The target is a bacterial protein containing a DUF3764 domain, and the binder is a nanobody of 117 residues.

Target sequence: MPTVIMRGKLEKSYDHWVAAFDAHESARKAVGLNVLYRGHDLNDSGVIHIVMHTPSMETVSKFMQDNAEYIKESGNVPGSVELTVCSDM

Starting nanobody: EVQLVESGGGLVQPGGSLTLSCAASGFTFSSYSMAWYRQAPGKKRELVAFIFPSGIKAYMDSVKGRFTISRDNAKNSVYLQMNSLRAEDTAVYYCAAFRPYDSPDSWGQGTLVTVSS

The site on the target comprises a loop, E11 to S13, and helical residues from D15 to K29 and from E69 to S74. Every structure and outcome here comes from computation, and none has been measured. Numbering runs sequentially along each chain, without an antibody scheme. Each round makes substitutions in the incumbent, the best nanobody so far, and is judged against it.

Round 1. In which direction does S33D+P100F push binding?

Prediction: Sharply downward. In the starting nanobody, S33 of CDR1 hydrogen-bonds to target H16, while P100 of CDR3 rests against target K12 and shares a backbone hydrogen bond with target S13. The variant cannot be placed reliably on the target, and neither substitution can be blamed alone.

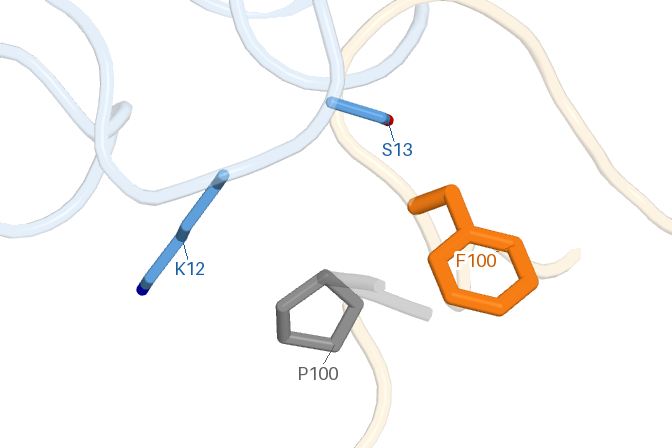
P100F is overlaid on the incumbent's pose near target K12 and S13, with the old side chain gray, the new one orange and target residues blue. The close-ups each come from a single predicted structure, whose polar contacts are dashed; the description keeps to bonds found in a majority of the models.

Round 2. Could you tell me whether S103I improves affinity for the target?

Prediction: No, modelled affinity drops. S103 in CDR3 only grazes target S13, and the isoleucine variant has no dependable bound structure. So faint a contact does not explain the loss.

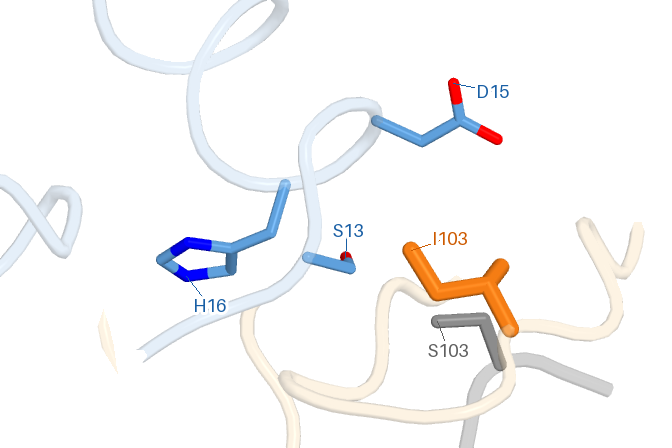
S103I is shown with target S13, D15 and H16.

Round 3. Is binding gained or reduced with F98E?

Prediction: Greatly reduced. F98 in CDR3 lies against target D15, H16 and A19; with glutamate, the binding mode is uncertain. The substitution removes a broad ring and would bring negative charge near target D15, both plausible costs.

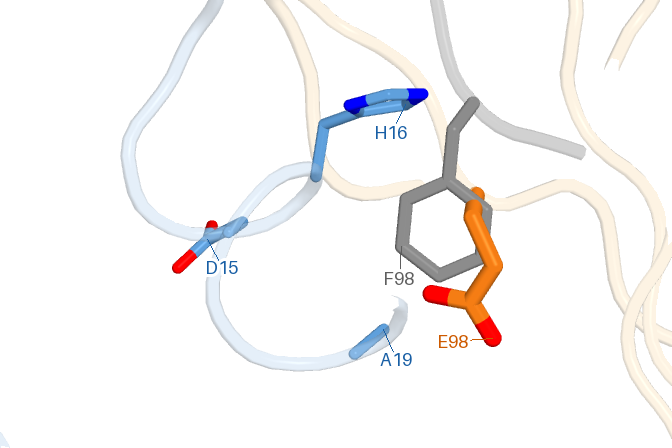
F98E is shown with target D15, H16 and A19.

Round 4. Can I56R be regarded as beneficial for engagement of the target?

Prediction: Yes, it is beneficial. I56 in CDR2 touches target E69 and Y70. Arginine keeps the Y70 contact and forms a salt bridge with target E73, although binder K64 stops leaning on target S26. A long, positive side chain seems well suited to this acidic patch. I56R is carried forward.

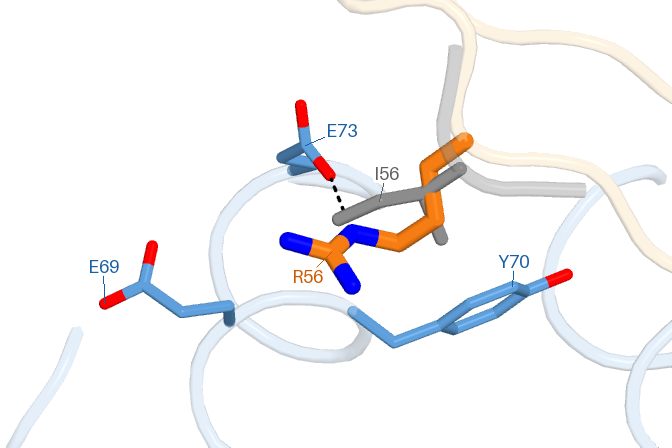
I56R appears beside target E69, Y70 and E73.

Round 5. In which direction does F52I push binding?

Prediction: Steeply downward. F52 in CDR2 nestles among target H16, A20, Y70, E73 and S74, spanning both helical stretches. The variant has no trustworthy placement, perhaps because a smaller, branched side chain cannot cover the same surface.

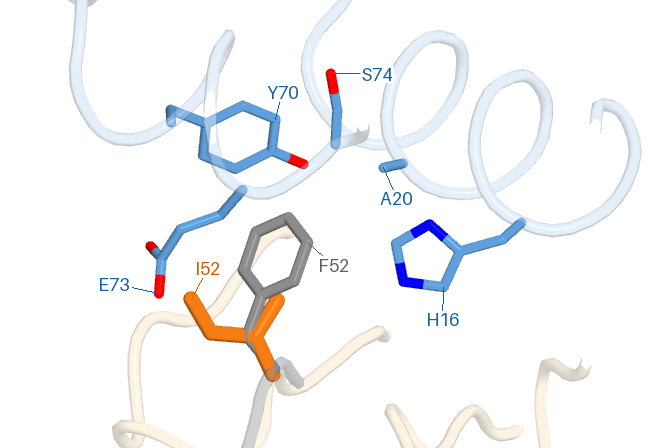
F52I is overlaid on the incumbent's pose among target H16, A20, Y70, E73 and S74.

Round 6. Would you kindly say whether F98Y improves affinity?

Prediction: Yes, computed affinity improves. Tyrosine covers target D15, H16 and A19 just as phenylalanine does, and binder Y101 gains packing against target E11. The aromatic ring is preserved, but the contacts reveal no specific job for the added hydroxyl. F98Y joins the incumbent.

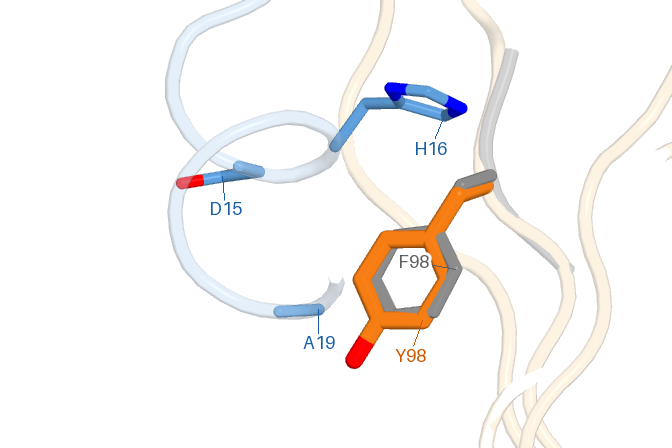
F98Y appears beside target D15, H16 and A19.

Round 7. Is binding gained or reduced with F50Y?

Prediction: Reduced, by a wide margin. F50 in CDR2 sits against target H16, A19 and A20, and no reliable complex emerges with tyrosine. A snug contact with alanines may offer a hydroxyl neither room nor a partner. The same chemical change can thus fare very differently at different positions.

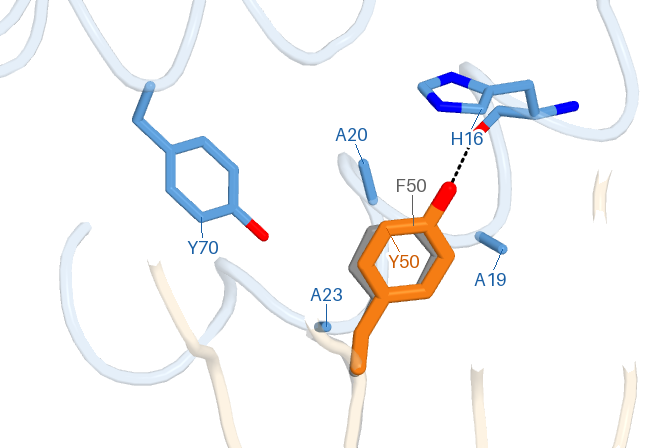
F50Y is shown among target H16, A19, A20, A23 and Y70.

Round 8. Can S54N be considered beneficial for engaging the target?

Prediction: No, it is highly detrimental. S54 in CDR2 hydrogen-bonds to target E73, whereas the variant's position on the target is unresolved. Asparagine can also donate hydrogen bonds, but its larger amide may not fit the geometry that suits serine.

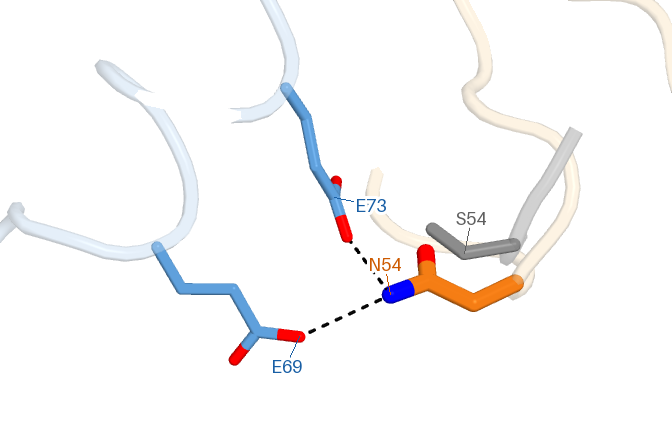
S54N is shown with target E69 and E73.

Round 9. Which way does Y98R push binding?

Prediction: Downward. Arginine merely brushes target D15, H16 and A19, which the tyrosine covers, and binder Y101 loses its packing with target E11. Even near an aspartate, a flexible positive side chain is apparently a poor substitute for a ring.

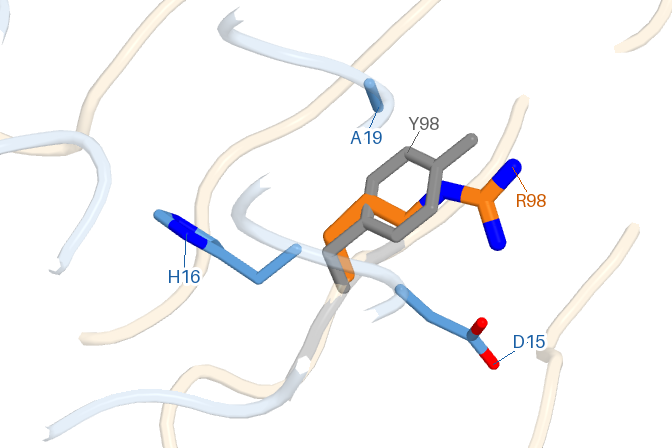
Y98R is drawn with target D15, H16 and A19.

Round 10. May I ask whether R56S improves affinity?

Prediction: No, expected affinity drops steeply. Serine hydrogen-bonds to target E73 but gives up the salt bridge and the contact with target Y70. Binder Y59 gains backbone hydrogen bonds to target A23 and S26, binder D61 trades its salt bridge with target K29 for a backbone hydrogen bond to target E25, and binder K64 loses its bond to target S26. The new hydrogen bonds do not appear to repay these losses.

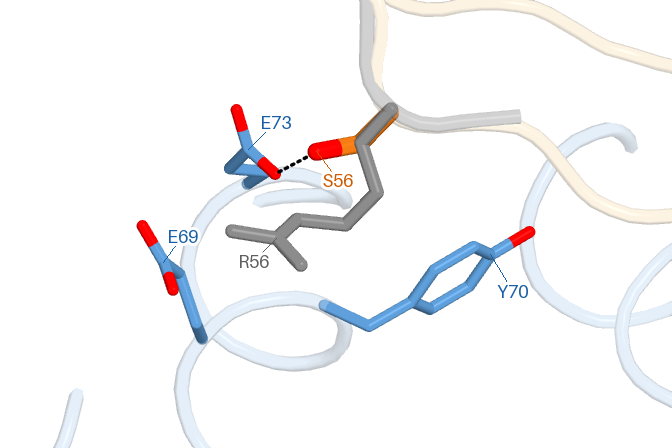
R56S is drawn with target E69, Y70 and E73.

Round 11. Is binding gained or reduced with R56Y?

Prediction: Much reduced. Arginine's contacts with target Y70 and E73 give way to an uncertain binding mode. Tyrosine supplies bulk but no positive charge, which suggests that size alone is insufficient here.

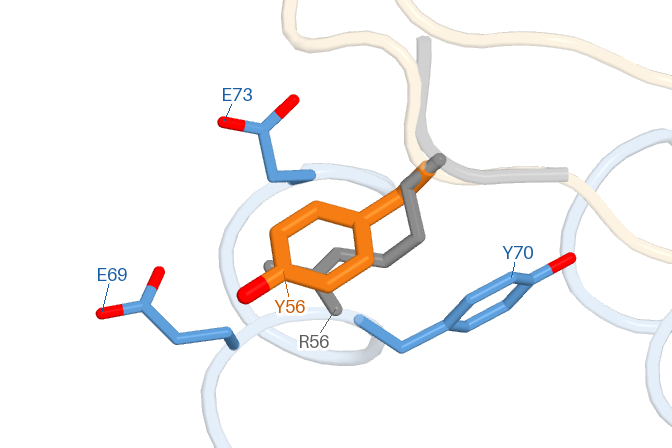
R56Y appears beside target E69, Y70 and E73.

Round 12. Can R99D be regarded as beneficial for engagement?

Prediction: Yes, it is beneficial. Either residue at this CDR3 position hydrogen-bonds to target S13 through its backbone. Elsewhere, binder M60 settles against target A23 and E25, while binder Y101 loses its packing with target E11. These contacts do not clearly explain why reversing the charge helps, so the effect may be indirect. R99D is carried forward.

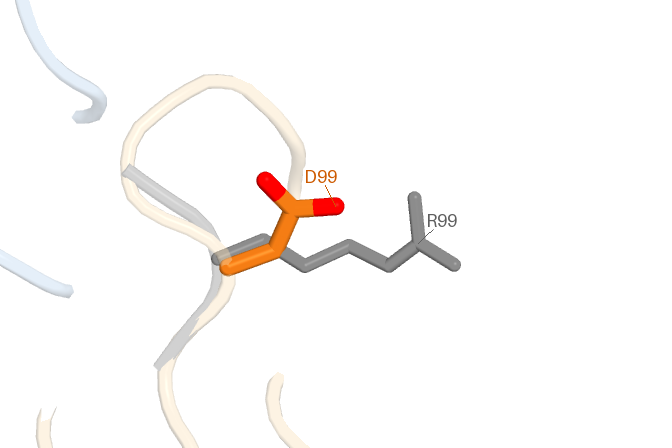
R99D is shown with no target residue near enough to draw.

Round 13. In which direction does P104G+D105T push binding?

Prediction: Upward. In the incumbent's CDR3, P104 makes no lasting target contact, and D105 holds a negative charge near target D15. Afterwards, G104 and T105 both hydrogen-bond to D15 through their backbones. Binder D61 also gains a hydrogen bond to target S26, while binder F50 and Y101 lose packing with target H16 and K12, respectively. Relief of repulsion and a more flexible loop are both plausible causes, which this round cannot separate. Both substitutions enter the incumbent.

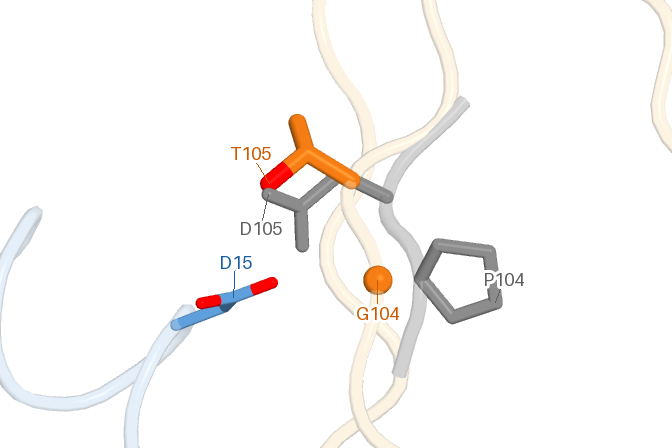
P104G+D105T is shown beside target D15.

Round 14. Could you say whether T105V improves affinity?

Prediction: No, computed affinity is about steady. Valine rests against target D15 in place of the backbone hydrogen bond. Binder Y101 regains contact with target K12, and the backbone of binder D102 bonds to target S13. Threonine's hydroxyl seems dispensable, but the incumbent keeps T105.

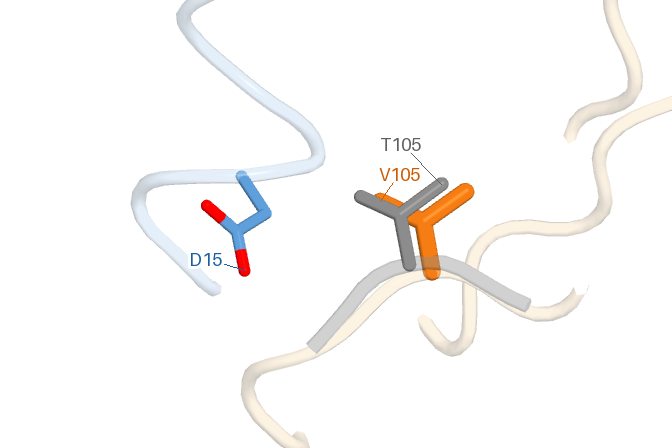
T105V is drawn with target D15.

Round 15. Is binding gained or reduced with Y98F?

Prediction: Neither; it is essentially unchanged. Phenylalanine retains target H16 and A19 but loses D15, and binder D61 no longer sits close to the like charge of target E25. Tyrosine's advantage in round 6 may therefore depend on the surrounding sequence, which has since changed. Y98 stays.

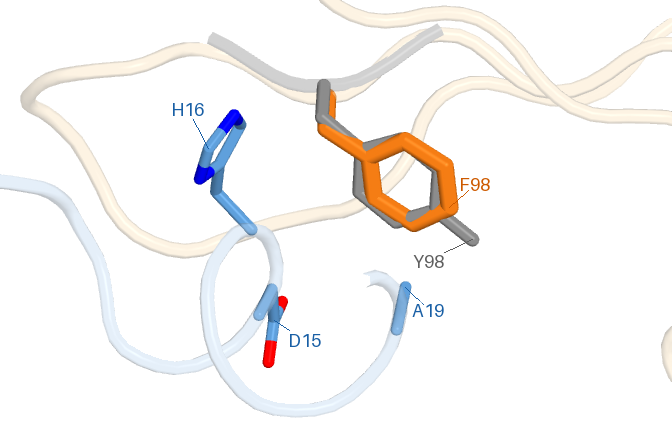
Y98F is shown with target D15, H16 and A19.

Round 16. Can R56Y be regarded as beneficial in the present incumbent?

Prediction: No, it is strongly detrimental. Tyrosine leans on target E69, forfeiting arginine's contact with target Y70 and its salt bridge with target E73. The CDR3 changes made since round 11 do not rescue it.

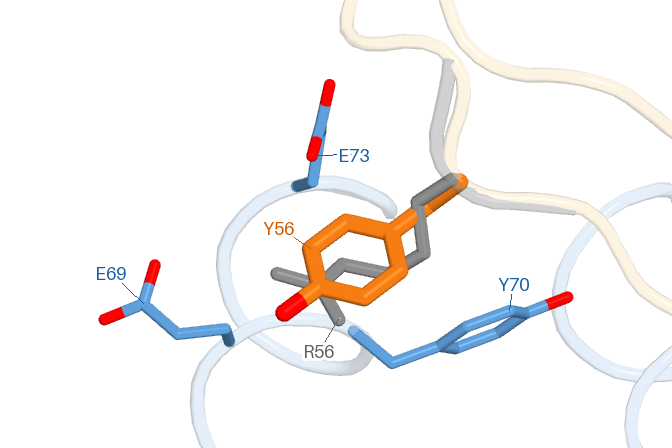
R56Y is drawn with target E69, Y70 and E73.

Round 17. In which direction does G104P push binding?

Prediction: Nowhere; it stays roughly put. Proline loses glycine's backbone hydrogen bond to target D15 and only skims that residue. Since restoring proline has no clear cost, the gain in round 13 probably comes mainly from replacing binder D105. The incumbent retains G104.

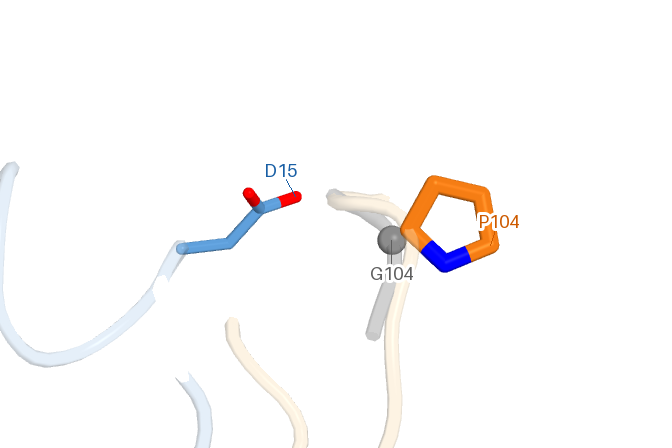
G104P appears beside target D15.

Round 18. Would you tell me whether R56L improves affinity?

Prediction: No, modelled affinity falls sharply. Leucine touches target E69 in place of Y70 and E73, and binder M60 loses contact with target A23. Like isoleucine, serine and tyrosine, it cannot form a salt bridge, a likely reason that all trail arginine.

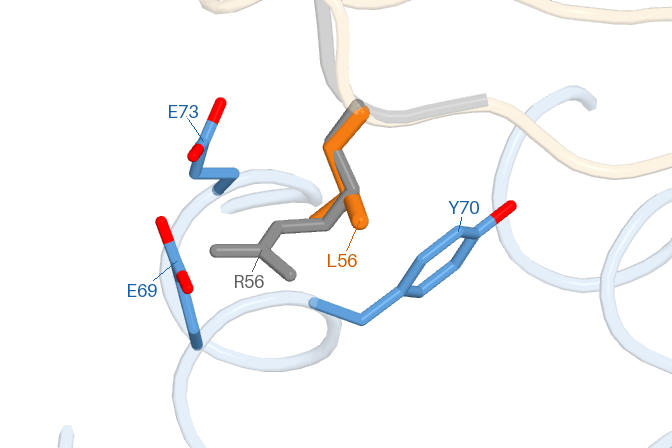
R56L is shown with target E69, Y70 and E73.

The best design overall is the incumbent from round 13, carrying I56R+F98Y+R99D+P104G+D105T. It is predicted to bind far better than the starting nanobody, and its interface is modelled with confidence.

Final nanobody: EVQLVESGGGLVQPGGSLTLSCAASGFTFSSYSMAWYRQAPGKKRELVAFIFPSGRKAYMDSVKGRFTISRDNAKNSVYLQMNSLRAEDTAVYYCAAYDPYDSGTSWGQGTLVTVSS

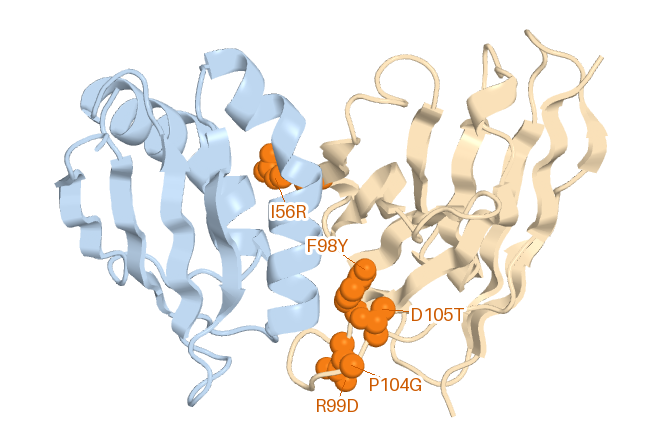
The whole final complex is shown with the target pale blue, the binder pale orange and side chains that differ from the start as orange spheres.

What, then, does this target want from a binder? In CDR2, the predictions favor phenylalanine at 50, against the alanines of the target helix, and at 52, between target H16 and Y70. They favor serine at 54 and arginine at 56, both engaging target E73, with the arginine also lying against target Y70. In CDR3, they favor an aromatic ring at 98 over target H16 and A19, aspartate over arginine at 99, and an uncharged residue such as threonine or valine at 105, beside target D15. Position 104 accepts glycine or proline.

On the binder, the predictions argue against a hydroxyl on the ring at 50, isoleucine at 52 or 103, asparagine at 54, neutral replacements at 56, charged side chains at 98 and a negative charge at 105. They also favor keeping S33 and P100, although these are tested only as a pair.